# An antibody Fv on the strands of a xylan-binding module

The surface this antibody covers is a run of β-strands and their adjoining loops, where aromatic and aliphatic side chains lie among polar and charged ones. It belongs to a carbohydrate binding module xylan-binding domain-containing protein, of which the sequence may be a single domain.

Target: MPFAIVAFDDTQKSVTGTTETEIKYTRFANTVIKWTQMMIVATLWVSGGTGYLKIYIDSETSPRLQFSTTLTSETRFQDTFSIGDLSAGIHTVRVKLVNSGSYVTYNKLLEVYVR

Starting Fv: VH: EVKLHQSGAELVNPGASVKISCKAPGYFIDLSQVEWVKQRPGHGLEWIGEIQTSNGVTNYNEKFKDKATFTADTSSNTAYMQLSSLTSDDSAVYYCAKRTQGYWGQGTTVTVSS VL: DIELTQSPSSMYASLGERVTITCKASQDIMGNLNWFQQKPGKSPKTLIYHAKRLNDGVPSRFSGSGSGQDYSLIISSLEFEDMGIYYCLQHFNMSLTFGGGTKLELK

Predicted starting complex, target first:
């Protein structure tokens, strides 16, 4: 079953340092079609250290998906995770950045897909 | 349970090379960041390194940088590890795993004969 | 290298007992810790990823806790099928290291 896109955002965002910070937020509906998987496509890079891009659903405190890199040029990442446990209704995808040290972590591309 | 599929056991001579494959099931699971791990009988686990399959970027444990080479084929959703110049110390079970969710392969036993 | 110290190295426990296994990292790893189980002759099975997230298909009696340098795996009520070796794994700073393992045996 193919993926359907539910959000995209190519605005460049950045976070400096070790404090995890939400940089993007989007919503999707699970009311008519019950989705089982979500795919994230994102670009990520850093000024130094290791940068992390983390995906949270709703108010969850542990990410469902994480990308990491030490590369200083924009790098594309893609992966999937399960959302078959989500109830009917509106849900939120929260995107957070953090670095292992006092460096900048960048995100530009964000695409969100479901199936 | 979602599992990665690895190539079968290898019995090889000292000095030879072996190439182990790691494939994600089907059309909806990308390998993404693939970790390679060594487990010897009676020893702990050792990280060999990783590859990001979409762009080919690799990161090797220094201990294995002259031993292991990672590649990937995005069209077949398969990652590979080649081990070169095999010795008895390379006899082990080798695993692949997805970094984030930690789905593991079934393991590939490499036996280096004398 | 980031060292992981697991405790205990082995233990016996009774069915229905609450079991706690700990993992201490040599530095703050910012929640980049997974727990997995390995039974003899079998491939590893990830139980918990990102310190606290229960993996799909893992029984709810398993949970993870901790942050910074100190992490725990908890089995709320031990079942016979839970016998095996438990490992922690850190994936901070583009490296992976493993704990020494905890062998869990039925009393």
């Amino acid at each position: 079953m193919p993926f359907a896109i539910v959000a995209f955002d190519d605005t460049q965002k950045s976070v400096t340092g070790t404090t995890e910070t939400e940089i993007k937020y989007t919503r999707f509906a699970n009311t008519v079609i019950k989705w089982t998987q979500m795919m994230i496509v994102a670009t990520l890079w850093v000024s130094g250290g290791t940068g992390y891009l983390k995906i949270y659903i709703d108010s969850e405190t542990s990410p469902r998906l994480q990308f990491s890199t030490t590369l200083t040029s924009e790098t594309r990442f893609q992966d999937t995770f399960s959302i078959g446990d989500l109830s009917a209704g509106i849900h939120t995808v929260r995107v957070k950045l953090v670095n292992s040290g006092s460096y900048v972590t960048y995100n530009k591309l964000l695409e969100v897909y479901v199936r | 349970e979602v599992k990665l599929h690895q190539s079968g056991a290898e019995l090889v001579n000292p000095g030879a090379s072996v190439k182990i494959s790691c494939k994600a099931p089907g059309y909806f699971i990308d390998l993404s960041q693939v970790e390679w791990v060594k487990q010897r009988p009676g020893h702990g686990l050792e990280w060999i390194g990783e590859i990001q399959t979409s762009n080919g970027v690799t990161n090797y444990n220094e201990k294995f940088k002259d031993k292991a080479t990672f590649t990937a084929d995005t069209s077949s959703n398969t990652a590979y590890m080649q081990l070169s110049s095999l010795t008895s110390d390379d006899s082990a079970v080798y695993y692949c795993a997805k970094r984030t969710q930690g789905y593991w392969g079934q393991g590939t036993t490499v036996t280096v004969s004398s | 290298d980031i060292e992981l110290t697991q405790s205990p190295s082995s233990m016996y426990a009774s069915l229905g007992e609450r079991v706690t296994i700990t993992c201490k990292a040599s530095q703050d790893i910012m929640g980049n810790l997974n727990w997995f189980q390995q039974k003899p002759g079998k491939s590893p099975k990830t139980l918990i990823y990102h310190a606290k997230r229960l993996n799909d298909g893992v029984p709810s009696r398993f949970s993870g806790s901790g942050s910074g340098q100190d992490y725990s795996l908890i089995i709320s009520s031990l079942e016979f099928e839970d016998m095996g070796i438990y490992y922690c794994l850190q994936h901070f700073n583009m490296s992976l290291t493993f704990g020494g393992g905890t062998k869990l045996e039925l009393k």

HC and LC mark the antibody's heavy and light chains, each numbered sequentially. The structures are models, so every effect on binding is a prediction and not a measurement. Each candidate makes a swap in the baseline, the best design so far, and is compared with it.

## LC Phe92→Tyr

With LC Phe92→Tyr, the candidate is inferior by the score. In CDR-L3, phenylalanine rests against target Tyr52 and Ser100, while tyrosine touches only Tyr52. The added hydroxyl finds no hydrogen-bond partner on the target and may be a poor fit here. Phenylalanine stays.

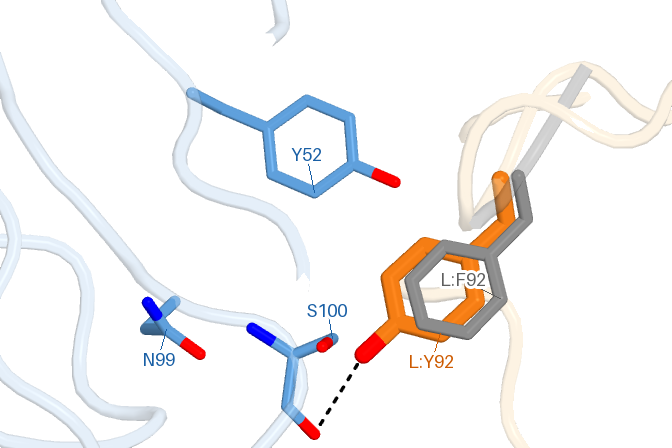
LC Phe92→Tyr beside target Tyr52, Asn99 and Ser100, with the old side chain gray, the new one orange and the target's residues blue. Each close-up shows one of several predicted models, with close polar atoms joined by dashes; the discussion ignores those that don't recur across predictions.

## HC Gln52→Asp

HC Gln52→Asp proves inferior to the baseline. The CDR-H2 glutamine lies against target Phe77, but aspartate makes no lasting contact, and the antibody adopts a different pose. A carboxylate is costly to strip of water and may be unwelcome beside an aromatic ring. The swap is dropped.

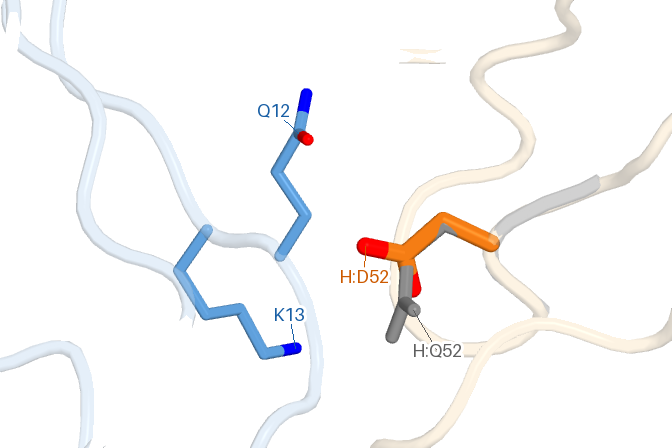
HC Gln52→Asp with target Gln12 and Lys13, the old binder laid onto the new pose.

## LC Met30→Asp

The score rates LC Met30→Asp inferior. This CDR-L1 methionine leans on target Thr18. Aspartate instead forms a salt bridge with target Lys54, but also approaches the like charge of Glu20. Elsewhere, HC Tyr27 gains contact with target Met1 and HC Gln101 with Thr80, while LC Phe92 loses Ser100. Repulsion and lost packing plausibly outweigh the gains, and methionine is retained.

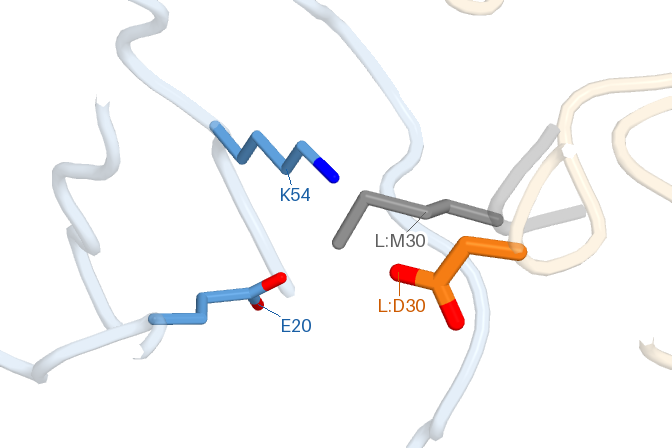
LC Met30→Asp near target Glu20 and Lys54, the old binder laid onto the new pose.

## LC Asn32→Asp

The LC Asn32→Asp candidate is far inferior by the score. Asparagine, in CDR-L1, hydrogen-bonds to target Gln66; with aspartate, the complex cannot be modeled reliably. The two side chains are nearly the same shape, which suggests that the site needs the amide's hydrogen-bond donor or cannot accept a negative charge. Asparagine remains.

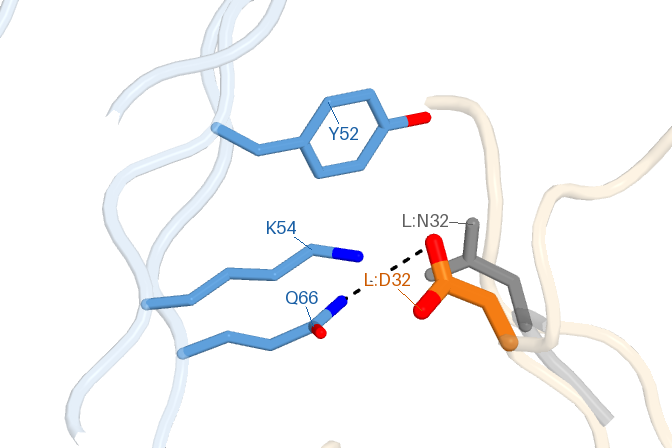
LC Asn32→Asp with target Tyr52, Lys54 and Gln66.

## LC Arg53→Trp

LC Arg53→Trp comes out far inferior. The CDR-L2 arginine forms a salt bridge with target Glu60 and lies along Arg64, despite their shared charge. Tryptophan leaves the antibody's placement uncertain. Loss of the ion pair and the bulk of a rigid ring are both possible causes, and the baseline stands.

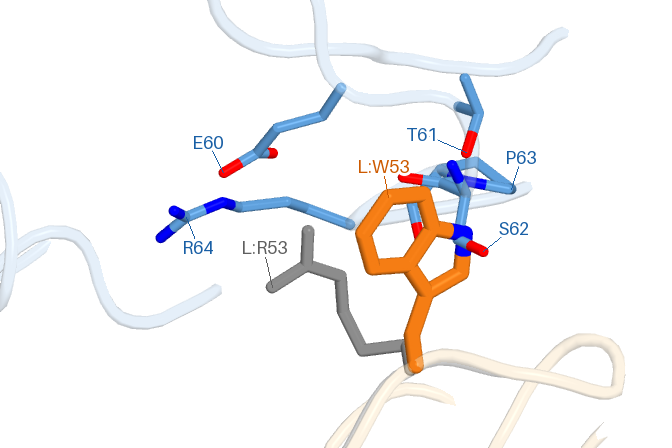
LC Arg53→Trp by target Glu60, Ser62, Pro63 and Arg64, the variant laid onto the earlier design's pose.

## HC Gln101→Gly

With HC Gln101→Gly, the candidate is superior by the score. The CDR-H3 glutamine hydrogen-bonds to the backbone of target Thr80, whereas glycine has no persistent contact. A backbone hydrogen bond from HC Phe28 to target Arg115 also disappears. These losses do not explain the gain; glycine may relieve crowding or let the short loop bend more easily. This candidate becomes the baseline.

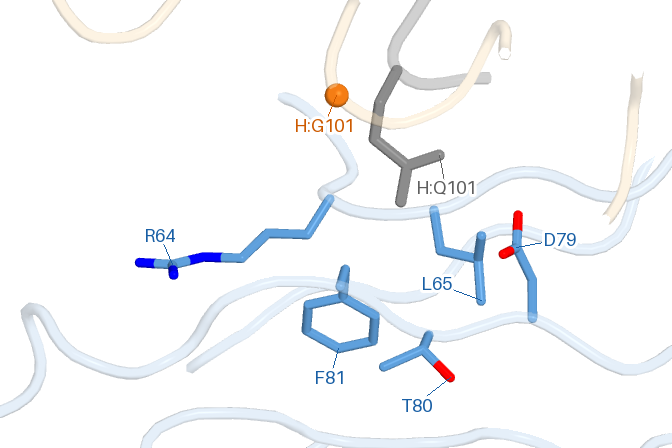
HC Gln101→Gly near target Leu65, Asp79, Thr80 and Phe81.

## HC Thr100→Asn

HC Thr100→Asn is about level with the baseline. In CDR-H3, threonine touches target Leu65 and Asp79 and hydrogen-bonds to the latter. Asparagine keeps the Leu65 contact and that bond, and trades the packing against Asp79 for a hydrogen bond to the Gln66 backbone. Either small polar residue seems adequate, and threonine is kept.

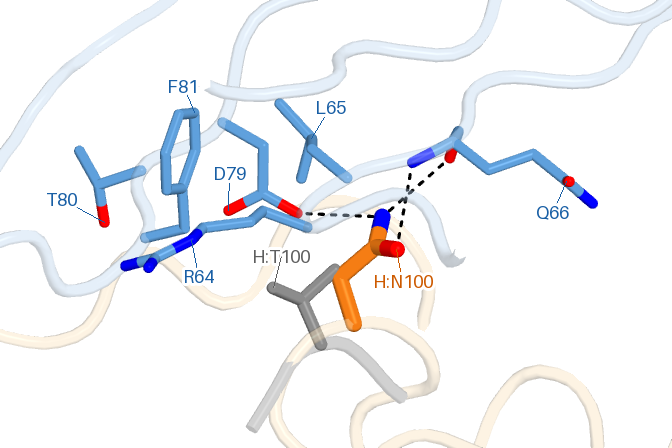
HC Thr100→Asn among target Leu65, Gln66, Asp79 and Phe81.

## HC Lys98→Tyr

By the score, HC Lys98→Tyr is far inferior. The CDR-H3 lysine forms a salt bridge with target Asp79, and with tyrosine no dependable binding arrangement emerges. A bulky neutral ring cannot balance the carboxylate's charge, so this ion pair probably helps anchor the heavy chain. Lysine stays.

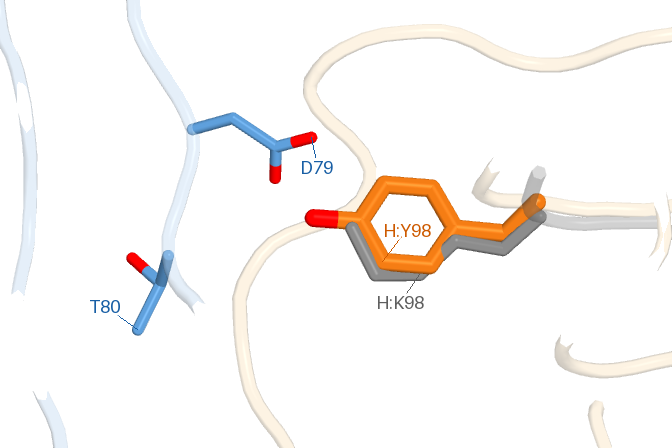
HC Lys98→Tyr by target Asp79 and Thr80, the variant laid onto the earlier design's pose.

## HC Gln52→Asn

The swap HC Gln52→Asn yields a superior candidate. Where glutamine presses against target Phe77, the shorter asparagine only grazes it. HC Ile29 gains contact with target Phe3, and HC Phe28 loses a backbone hydrogen bond to Gln37, so the benefit may lie in how the neighboring loop settles. Aspartate is equally short yet was inferior on the earlier baseline, which points to its charge as the problem. Asparagine is carried forward.

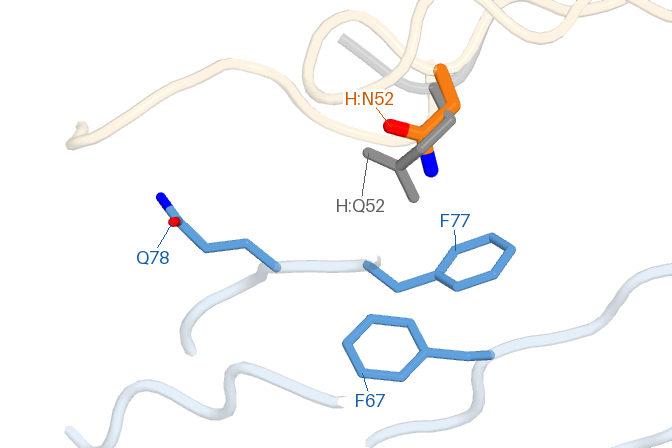
HC Gln52→Asn with target Phe67, Phe77 and Gln78.

## HC Thr100→Arg

HC Thr100→Arg makes the candidate far inferior by the score. Threonine now nestles against target Leu65, Asp79 and Phe81, still hydrogen-bonded to Asp79. With arginine, the model gives no trustworthy placement. Since asparagine was tolerated, arginine is probably too long, or brings excess positive charge close to HC Lys98. Threonine remains.

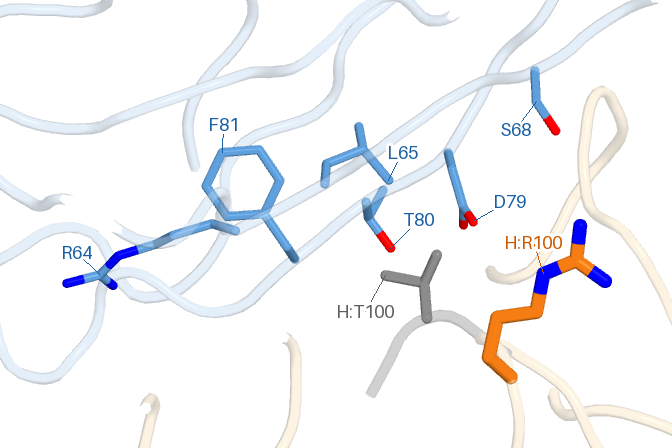
HC Thr100→Arg among target Arg64, Leu65, Asp79 and Phe81, the variant laid onto the earlier design's pose.

## LC Phe92→Tyr on the current baseline

LC Phe92→Tyr is again inferior. This time both rings contact target Tyr52 and Ser100, so losing Ser100 cannot account for both results. The cost of partly burying an unpaired hydroxyl would fit both, though the contacts do not establish it. The baseline is unchanged.

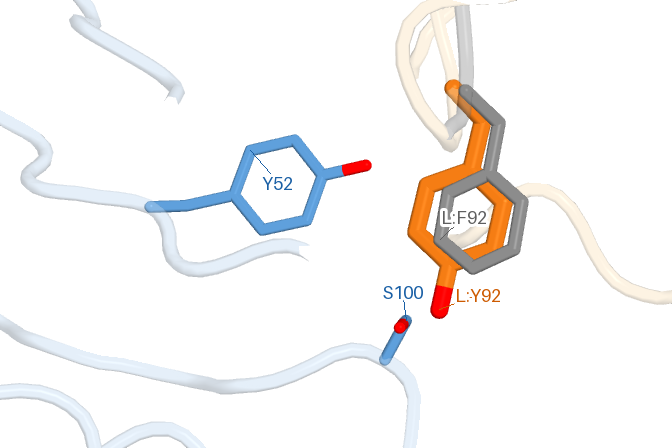
LC Phe92→Tyr against target Tyr52 and Ser100.

## LC Met94→Leu

The score places LC Met94→Leu as far inferior. The CDR-L3 methionine lies against target Thr50 and Ser68, while leucine holds no stable contact. LC Asn93 loses its hydrogen bonds to target Tyr52 and Ser100, although the backbone of LC Phe92 picks up one to Tyr52. Branched leucine apparently cannot follow the surface as flexible methionine does, and the loop's bonding suffers. Methionine is kept.

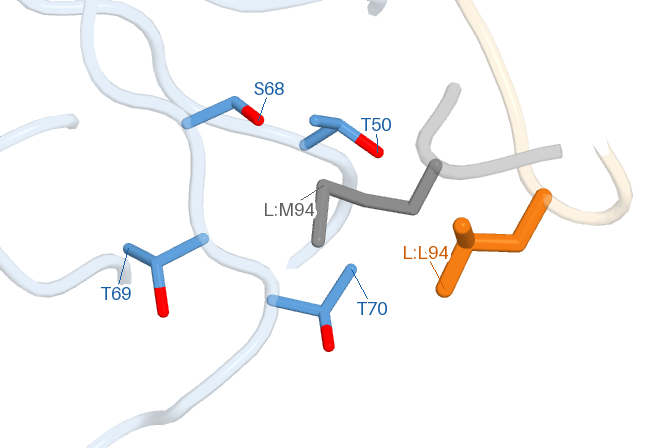
LC Met94→Leu near target Thr50, Ser68, Thr69 and Thr70.

## LC Tyr49→Asn

LC Tyr49→Asn is superior by the score. This framework tyrosine merely brushes target Pro63 and Arg64, and asparagine makes no sustained contact. No new interaction explains the result, but removing the ring may give adjacent CDR-L2 room to settle. The swap joins the baseline.

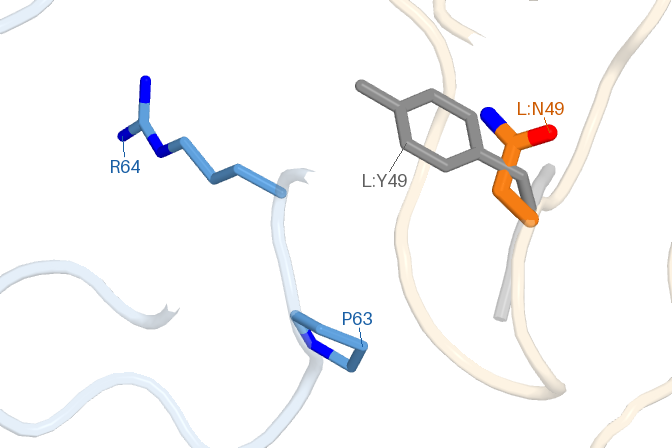
LC Tyr49→Asn beside target Pro63 and Arg64.

## HC Ser32→Trp

With HC Ser32→Trp, the result is inferior. The CDR-H1 serine hydrogen-bonds to target Asp79 and the backbone of Gln78. Tryptophan touches both residues but makes neither bond, and HC Val57 loses contact with target Leu71. Bulk seems a poor substitute for a well-placed hydroxyl, and serine stays.

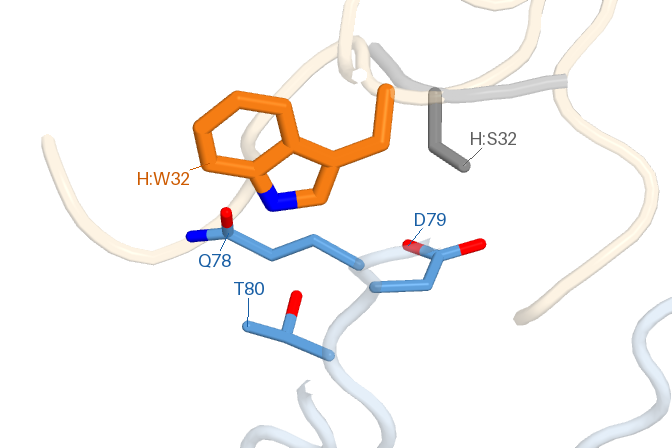
HC Ser32→Trp with target Gln78, Asp79 and Thr80.

## HC Asp30→Glu

HC Asp30→Glu leaves the score essentially unchanged. In CDR-H1, aspartate scarcely reaches target Gln78 and Asp79. The longer glutamate touches and hydrogen-bonds to Gln78, but brings its charge near Asp79, while HC Tyr27 loses a backbone hydrogen bond to target Arg115. Gains and costs appear to cancel, so aspartate is retained.

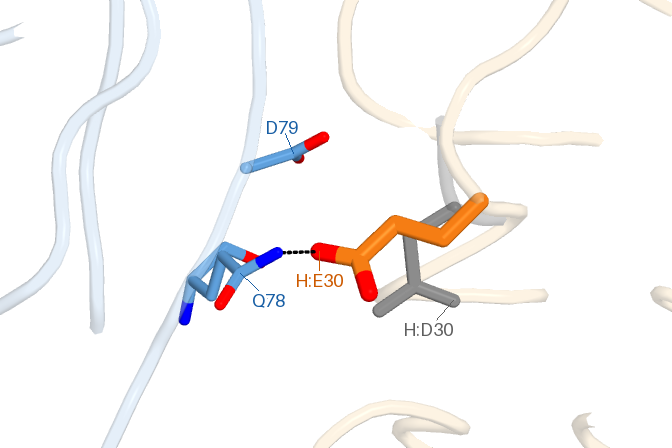
HC Asp30→Glu near target Gln78 and Asp79.

## The resulting design

The best design carries HC Gln52→Asn/Gln101→Gly and LC Tyr49→Asn. It is far superior to the starting Fv by the score, and its interface is predicted with confidence.

Final Fv: VH: EVKLHQSGAELVNPGASVKISCKAPGYFIDLSQVEWVKQRPGHGLEWIGEINTSNGVTNYNEKFKDKATFTADTSSNTAYMQLSSLTSDDSAVYYCAKRTGGYWGQGTTVTVSS VL: DIELTQSPSSMYASLGERVTITCKASQDIMGNLNWFQQKPGKSPKTLINHAKRLNDGVPSRFSGSGSGQDYSLIISSLEFEDMGIYYCLQHFNMSLTFGGGTKLELK

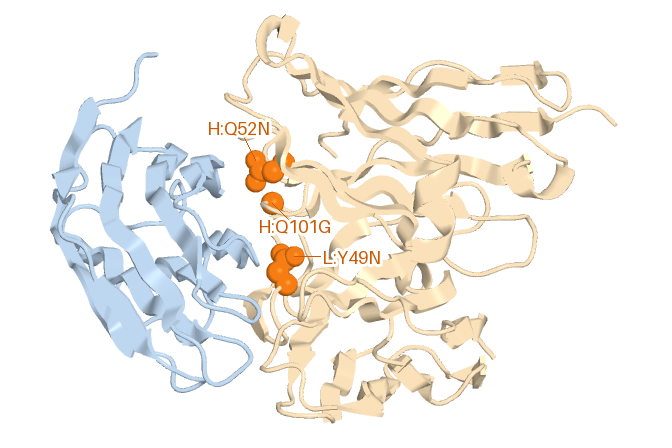
The whole final complex, with the target pale blue, the binder pale orange and the side chains that differ from the start as orange spheres.

## What this target wants from a binder

Around target Asp79, the predictions favor a positive partner, HC Lys98, flanked by small hydrogen-bonding side chains: serine at HC 32 and threonine or asparagine at HC 100. On the light chain, they favor Arg53 opposite target Glu60, the neutral amide of Asn32 at Gln66, and the plain ring of Phe92 against Tyr52. Flexible methionines suit LC 30 and 94, the latter apparently supporting the hydrogen bonds of LC Asn93.

Smaller, neutral residues are preferred at HC 52, HC 101 and LC 49, even at the expense of direct contact. The models argue against bulky replacements around target Asp79 or Glu60, aspartate at HC 52, LC 30 or LC 32, a hydroxyl on the ring at LC 92, and leucine at LC 94.